A tryptophan in a loop is the most distinctive residue of this site, with arginines and glutamates on the helices and strands around it. The target is an ACT domain-containing protein from Aliidongia, possibly just one domain of it, and the binder is an antibody Fv. Everything said here about structure and binding comes from computer prediction, with no bench experiment behind it.

Target: MSTDTVRLDADRVALLEQAQLEQTQTVTACFAVRAAADPGSLPRILELFAKRGLVPSSVQARLTGGAESALSVDLQVGGMEPALVEVVAESLRQIWVVERVLTAEVLPARVA

Starting design: VH: EVQLQQSGPVLVKPGASVKISCKASGYTFTGYNMHWVRQSNGKSLEWIGRIDPELDKASYKHNFKDKASLTVDKSSSTAYMELHSLTSEDSAVYYCARGPLKYWGQGTTLTVSS VL: QAVVTQESALTTSPGETVTLTCRSSTGAVKHGYEFNWVQEKPDHLFTGLIAGTSNRSPGVPARFSGSLIGDKAALTITGAQTEDEAIYFCALGPHSRPVFGGGTKLTVL

Folding the sequences together gives this model.
């Protein structure tokens, strides 16, 4: 038994609060990527998520633009640490065919 | 229409620094990377680096990391390249180009002469 | 260190189809390689033609097309015109650091 014998209601509440705090450190990240309309663009973008063991909750890709056609890729990834969001965004920007990356974060509701 | 207007020709002595400007118009400046490329007499094109004007974050080819510094001024839609510690081997025509190299500036001739 | 190789010169005639090629010393050019085709006309007038494999820039005539042929990037001019006489550079690069080829001088007689 532990050295702290304060009874189990207080210990259990503290443990539950700690578990909830650990869960509040993630976000749903949205990545809006514009890339050249090239057959290799989408696979290269997705490979970055696969390399990090990230499974997007949604991926939408569309050819866009009139005179300057481009590939627009919108990804959502749940359960991301906020610091990782910027790391992934910077990695996407290193891809030669990627012209622009915008990010947004959606905070999940916390279970109170 | 997309236009990239570069600063005029520059003549400097070895060891000097120079700053070349590239004023962009006809598109959202922060929406595209700006690349810098040079062409020396008797050589092919060399990619120097690029800058993300939204983040003010640059990447360089390894042999240019200590030679070039890329910056932007968002308020004037202008990209800059500063070249340091110039030698005669840096004499070239320098170009800005909007990613992925679709639109090019008219070039800036740099002459480094003792 | 990659070396990008292009034909040094090609000659064609108006109305003919000509294909310029671009290869990397580090292996076959594939989808997912970042490459561009750029045209240089007299007085250092540079214009981007193709971004990536086949994405033609706005205002570039439809006779210019980009593709992969075997292990190489290719620029094809279908029905060459006299104003197409120029130097054509390709840039190949894994990821974000392209290397330019030496350029192909195209003569249209």
């Amino acid at each position: 038994m532990s050295t702290d014998t304060v009874r189990l209601d207080a210990d259990r509440v503290a443990l539950l609060e700690q578990a909830q705090l650990e869960q509040t450190q993630t976000v749903t990240a949205c990545f809006a990527v514009r890339a050249a309309a090239d057959p290799g663009s989408l696979p290269r973008i997705l490979e970055l998520f696969a390399k990090r063991g990230l499974v997007p909750s949604s991926v939408q890709a569309r050819l866009t633009g009139g005179a300057e056609s481009a590939l627009s890729v919108d990804l959502q990834v749940g359960g991301m640490e906020p610091a990782l969001v910027e790391v992934v965004a910077e990695s996407l920007r290193q891809i030669w065919v990627v012209e622009r990356v915008l990010t947004a974060e959606v905070l999940p509701a916390r279970v109170a | 229409e997309v236009q990239l207007q570069q600063s005029g020709p520059v003549l400097v002595k070895p060891g000097a620094s120079v700053k070349i400007s590239c004023k962009a118009s006809g598109y959202t400046f922060t929406g595209y990377n700006m690349h810098w490329v040079r062409q020396s007499n008797g050589k092919s094109l060399e990619w120097i680096g690029r800058i993300d004007p939204e983040l003010d974050k640059a990447s360089y080819k390894h042999n240019f990391k200590d030679k070039a510094s890329l910056t932007v001024d968002k308020s004037s839609s202008t990209a800059y390249m500063e070249l340091h510690s110039l030698t005669s081997e840096d004499s070239a025509v320098y170009y800005c180009a909007r990613g992925p190299l679709k639109y090019w500036g008219q070039g800036t001739t740099l002459t480094v002469s003792s | 260190q990659a070396v990008v190789t292009q034909e040094s010169a090609l000659t064609t005639s108006p109305g003919e189809t000509v294909t310029l090629t671009c290869r990397s010393s580090t292996g076959a050019v594939k989808h997912g390689y970042e490459f561009n085709w750029v045209q240089e006309k007299p007085d250092h007038l540079f214009t981007g033609l193709i971004a990536g494999t086949s994405n033609r820039s706005p205002g570039v005539p439809a006779r210019f097309s980009g593709s992969l042929i075997g292990d190489k990037a290719a620029l094809t001019i279908t029905g060459a015109q006299t104003e197409d006489e120029a130097i054509y550079f390709c840039a190949l690069g894994p990821h974000s650091r392209p290397v330019f080829g030496g350029g192909t001088k195209l003569t249209v007689l």

H: and L: mark the heavy and light chains, each numbered sequentially, and target residues have no prefix. Initially, H:H35, H:W47, H:L101, L:E34 and L:P98 surround that tryptophan, W96. Salt bridges join H:D52 to R93, H:K57 to E90, H:R98 to E68 and L:E34 to R44. Each variant is built on the best design so far, the incumbent, and compared with it.

H:G31D with L:N55Y is predicted to stabilize the complex greatly and becomes the incumbent. In CDR-H1, the aspartate keeps glycine's backbone hydrogen bond to R34 and adds a salt bridge to R100. In CDR-L2, asparagine rested on A37, whereas tyrosine covers A36 and D38 and makes a backbone hydrogen bond to D38. Charge pairing and broader packing could both help, and their shares can't be separated.

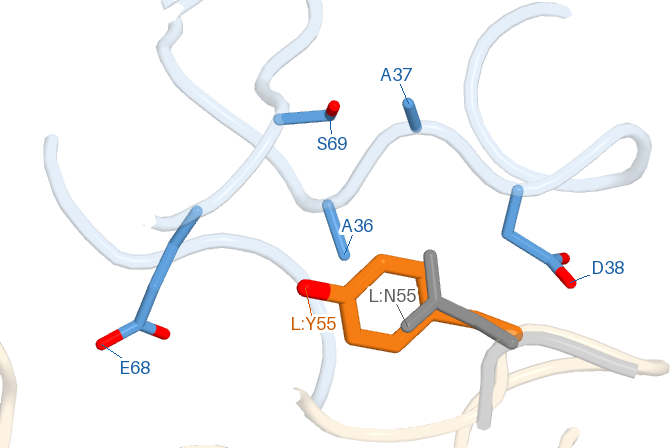
L:N55Y near A36, A37 and D38, with the old binder laid onto the new pose, the old side chain gray, the new one orange and target residues blue. The close-ups each come from a single predicted structure, whose polar contacts are dashed; only those that persist from model to model count as bonds in the text.

H:R98K with H:P100H scores far below the incumbent. Lysine preserves the E68 salt bridge, and histidine packs against A36 and E99 and hydrogen bonds to E99, which proline only grazed. However, H:N33 loses its hydrogen bonds to V98 and E99, and L:G32 its bond to R44. The new CDR-H3 contacts may come at the expense of the neighbouring loops.

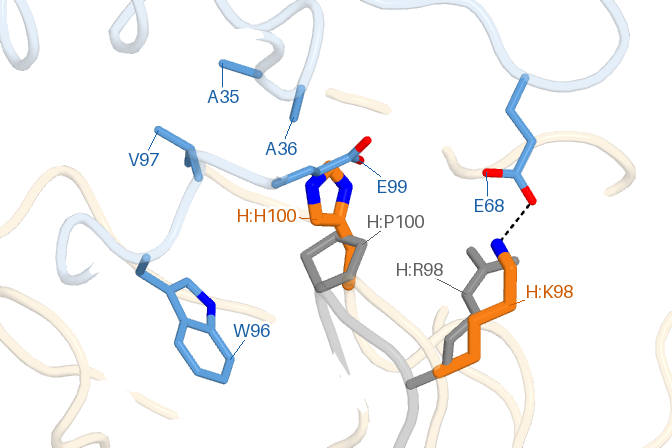
H:P100H and H:R98K with A36, E68, W96 and E99.

H:G99E with L:P58G is predicted to be severely damaging, and no reliable pose emerges. The heavy-chain glycine lay just beside the target's E99, so a glutamate there may be repelled. Removing the proline also takes away a side chain that packed on E68.

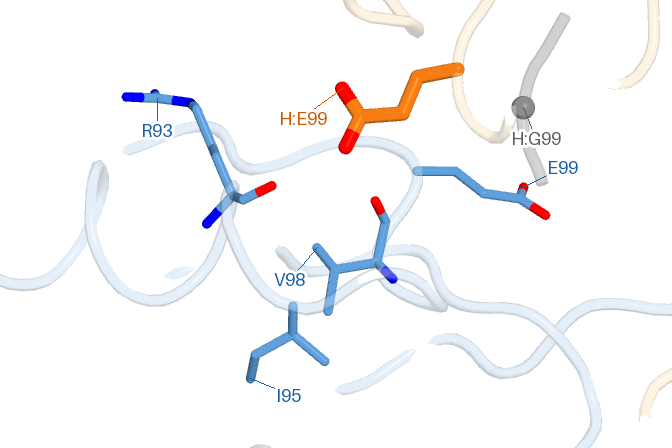
H:G99E among R93, I95, V98 and E99.

H:Y32F, H:D52E and L:G32R together outperform the incumbent in silico and are carried forward. Phenylalanine gives up tyrosine's hydrogen bond to E68 but still packs on E68 and E99. H:D52, which in the incumbent only skimmed E99, becomes a glutamate that pairs with R93, packs on R100 and hydrogen bonds to the V101 backbone. L:R32 loses glycine's backbone bond to R44 and makes little contact. The glutamate's extra reach is the likeliest benefit, though it isn't tested alone.

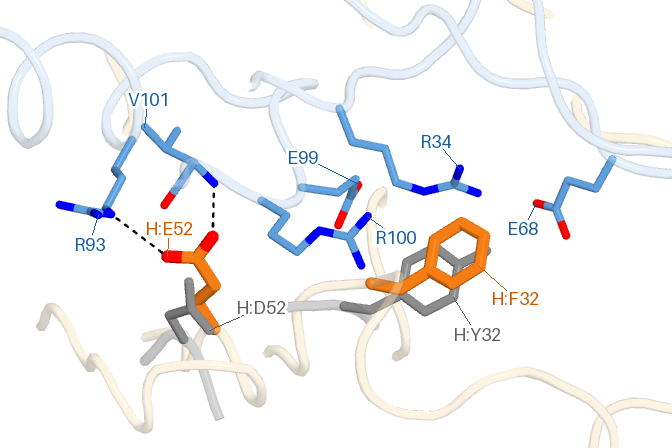
H:Y32F and H:D52E with E68, R93, E99, R100 and V101.

H:F32N, H:N33K and L:S54Y are predicted to be tolerated, with no clear gain, so the incumbent stays. Lysine extends the hydrogen bonding of position 33 from the V98 backbone to those of R93 and I95. Meanwhile, asparagine gives up the ring's packing on E68 and E99. Tyrosine keeps serine's backbone bond to D38, but L:T53 lets go of that residue. Gains and losses may cancel.

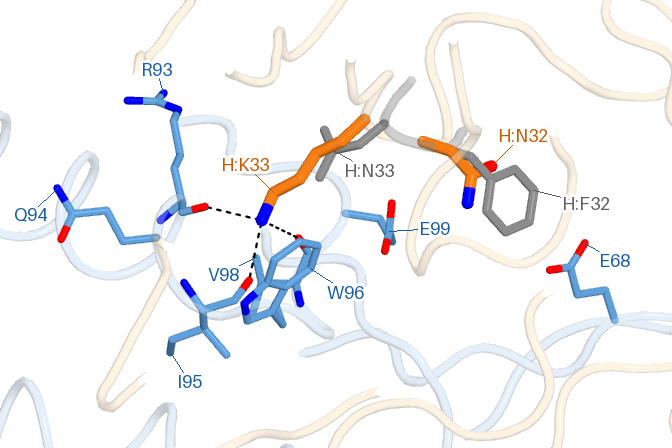
H:N33K and H:F32N with E68, R93, I95, V98 and E99.

With H:E54V, H:Y103R and L:S54H, the modelled interaction gets much weaker. Valine still packs on R100 but lacks a complementary charge, and histidine loses serine's backbone bond to D38. Arginine forms a salt bridge with E68, which tyrosine hardly reached. The pose also shifts, breaking the contacts of H:H35 with W96, H:D31 with R34 and H:N33 with V98. The new bridge apparently can't make up for that rearrangement.

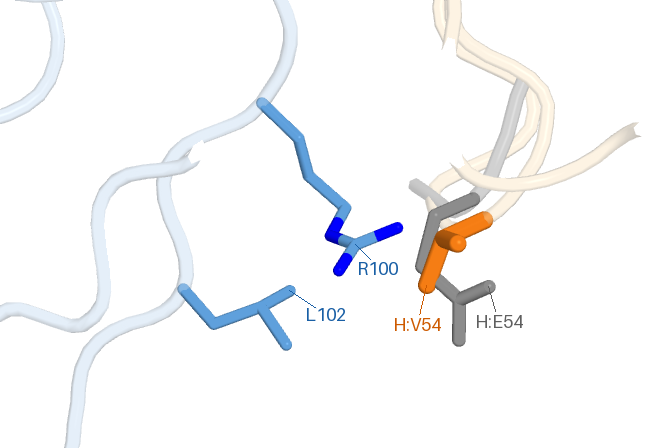
H:E54V beside R100 and L102.

H:R98S, L:Y33D and L:S54T are predicted to destabilize the complex badly, leaving no trustworthy pose. Serine can't replace arginine's salt bridge to E68, which is one plausible cause. The light-chain residues made backbone hydrogen bonds, L:Y33 to R44 and L:S54 to D38, and what happens to those is unknown.

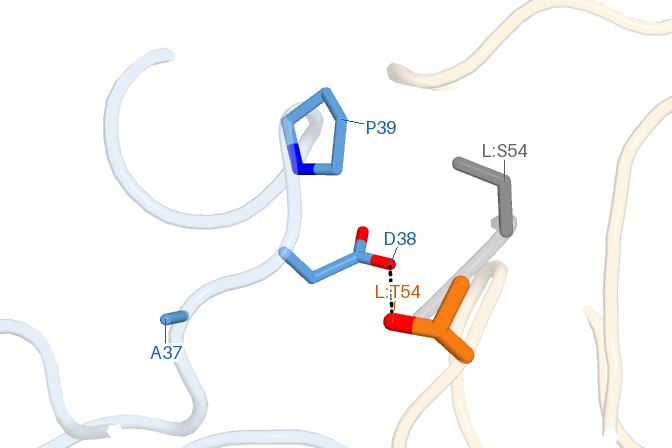
L:S54T near A37, D38 and P39.

H:T30I with H:R50M underperforms by a wide margin in silico. Threonine's backbone bond to R100 dwindles to a glancing contact. Arginine donated a hydrogen bond to the R93 backbone, which a methionine side chain can't do, and the methionine finds no stable partner. H:D31 and H:N33 also lose bonds, suggesting a wider loosening that new salt bridges to R100 and R44 don't offset.

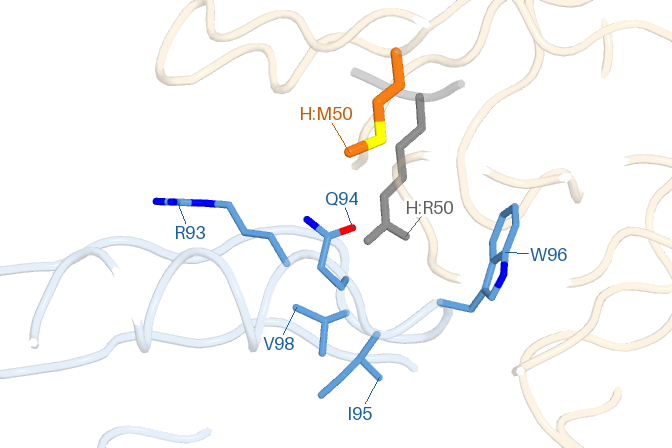
H:R50M near R93, Q94 and W96.

H:L55F, L:S54E and L:Y55M score far below the incumbent and yield no dependable pose. The changes enlarge the leucine that packed on L102, put an acid where serine bonded to the acidic D38, and remove the ring lying across A36, A37 and D38. Crowding, repulsion and lost packing are all possible explanations.

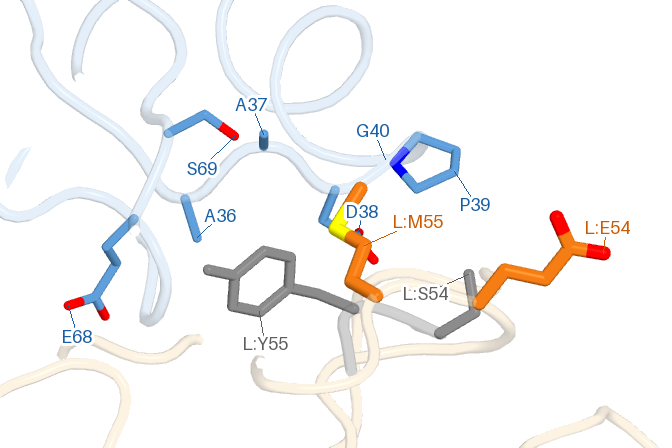
L:Y55M and L:S54E near A36, A37 and D38, with the variant laid onto the earlier design's pose.

With H:K57R, L:Y55F and L:P58F, the modelled interaction gets weaker. Arginine moves lysine's salt bridge from E86 to E90 and remains close to the like-charged R93. L:F55 reproduces tyrosine's contacts, while L:F58 packs on A67 instead of E68, and L:T53 loses a hydrogen bond to R44. The contacts don't single out a cause.

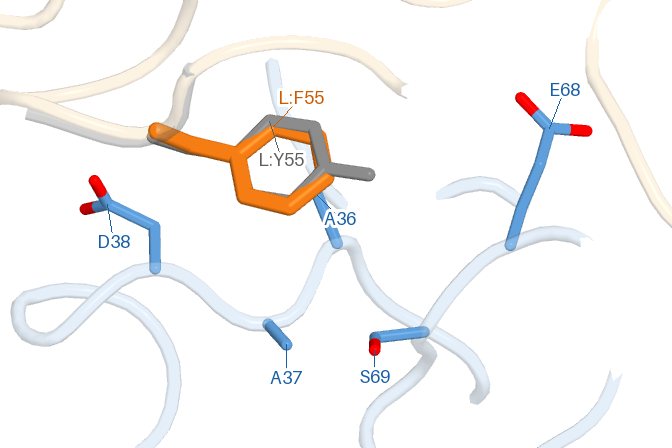
L:Y55F against A36, A37 and D38.

H:K57Y with H:K102E is predicted to be highly damaging, and the pose becomes uncertain. Tyrosine can't maintain lysine's salt bridge to E86. H:K102 had no consistent target contact, so any effect of reversing its charge is probably indirect, through CDR-H3 shape or overall electrostatics.

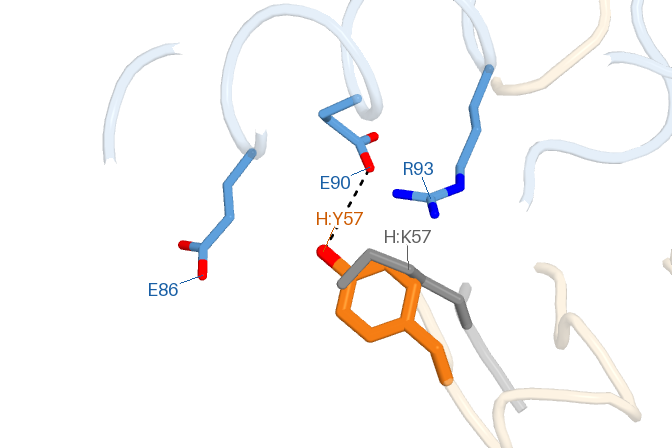
H:K57Y near E86, E90 and R93.

H:N33M with L:H95S is predicted to be advantageous and becomes the incumbent. Methionine gives up asparagine's hydrogen bond to the V98 backbone but packs on both R93 and E99, keeping the backbone bond to E99. In CDR-L3, histidine only brushed Q94, whereas serine hydrogen bonds to the backbones of R93 and Q94 and packs on W96. Its small size probably lets the loop come closer. L:E34 also regains its salt bridge to R44.

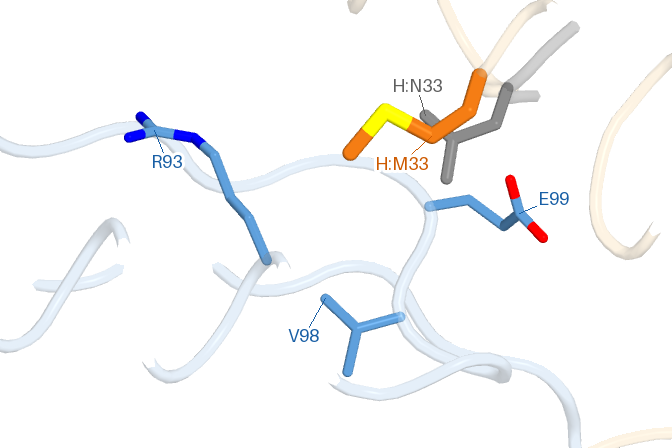
H:N33M with R93, V98 and E99.

H:L55D with H:G99H scores level with the incumbent, which is retained. Aspartate trades leucine's packing on L102 for a salt bridge to R93. Histidine, replacing a glycine with almost no contact, packs on W96 and E99 and bonds to the W96 and V98 backbones, while H:M33 loses its bond to E99. So H:99 can hold a sizeable side chain, and the earlier glutamate's problem, if it had one, is more likely charge than bulk.

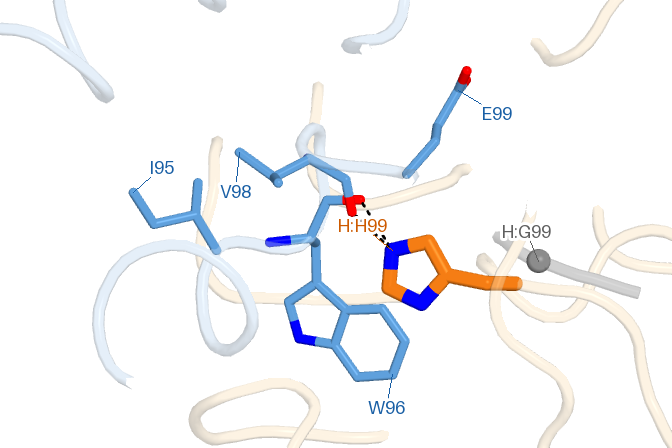
H:G99H with W96, V98 and E99.

H:M33H with L:S95D is predicted to destabilize the complex sharply. Histidine holds on to E99 but loses methionine's packing on R93. Aspartate loses serine's hydrogen bonds and scarcely reaches Q94 or W96. A carboxylate is a poor partner for backbone carbonyls, which may explain that retreat, but either change could contribute to the drop.

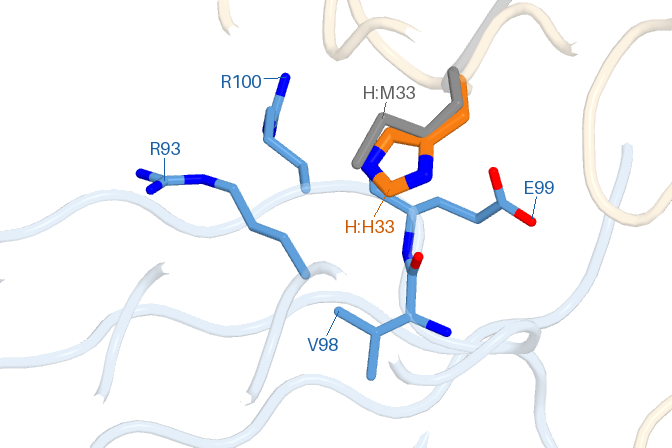
H:M33H with R93, V98, E99 and R100.

H:F32Y, L:E34G and L:R97G leave the modelled interaction essentially unchanged, and the incumbent stands. Tyrosine restores the hydrogen bond to E68, and L:R97 had little contact to lose. More surprisingly, L:G34 gives up the R44 salt bridge and most of the contact with I95 and W96. New contacts from L:H31 to R44, L:R32 to L48 and H:E52 to V101 may compensate.

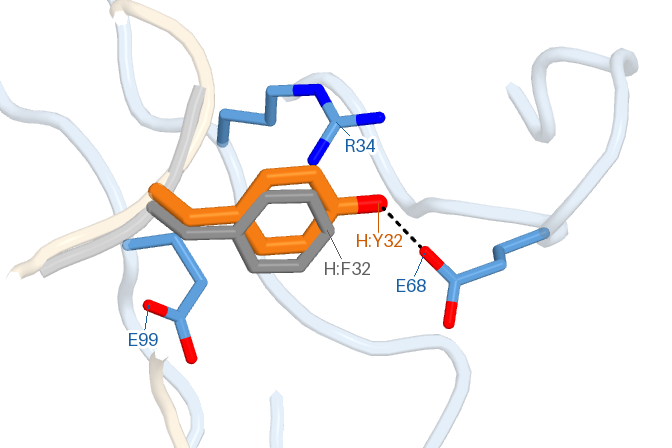
H:F32Y with R34, E68 and E99.

H:D31Y with L:Y55N underperforms the incumbent in silico. The heavy-chain tyrosine packs on R34 and R100 but can't form aspartate's salt bridges to them, and H:T30 loses its bond to R100, although H:E54 picks up a bridge there. Asparagine hydrogen bonds to D38 but no longer covers A36. This fits the earlier gain at these two positions, again without separating them.

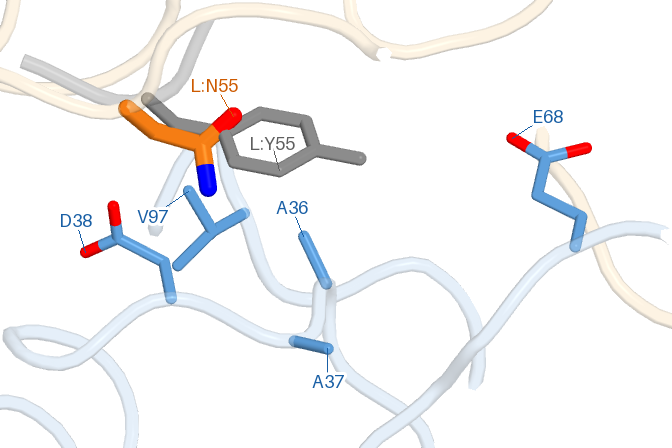
L:Y55N near A36, A37 and D38.

The best design overall carries H:G31D, H:Y32F, H:N33M, H:D52E, L:G32R, L:N55Y and L:H95S. It scores far above the start, and its interface is predicted with confidence.

Final design: VH: EVQLQQSGPVLVKPGASVKISCKASGYTFTDFMMHWVRQSNGKSLEWIGRIEPELDKASYKHNFKDKASLTVDKSSSTAYMELHSLTSEDSAVYYCARGPLKYWGQGTTLTVSS VL: QAVVTQESALTTSPGETVTLTCRSSTGAVKHRYEFNWVQEKPDHLFTGLIAGTSYRSPGVPARFSGSLIGDKAALTITGAQTEDEAIYFCALGPSSRPVFGGGTKLTVL

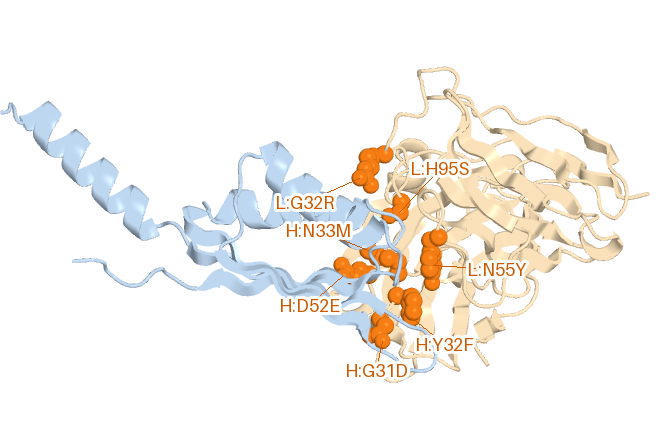
The whole final complex, with the target pale blue, the binder pale orange and side chains that differ from the start as orange spheres.

The predictions favor a binder that encloses W96, here with H:H35, H:L101, L:N36 and L:P98, and satisfies the backbone just before it using H:R50 and a small hydrogen-bonding residue at L:95. They favor an acid at H:31 for R34 and R100, the longer glutamate at H:52 for R93, and positive charges at H:57 for E86 and E90 and at H:98 for E68. Packing comes from methionine at H:33 against R93 and E99, and from an aromatic ring at L:55 over A36 and D38. H:32 accepts either phenylalanine or tyrosine, and L:E34 looks replaceable despite its contacts.

The predictions argue against putting acids at H:99, L:54 or L:95, close to target acids or backbone carbonyls, and against removing the basic side chains at H:50, H:57 or H:98. Since every variant combines changes, these preferences are inferences. Extra contacts alone don't ensure stronger predicted binding, especially when they come with a shifted pose or broken hydrogen bonds in neighbouring loops.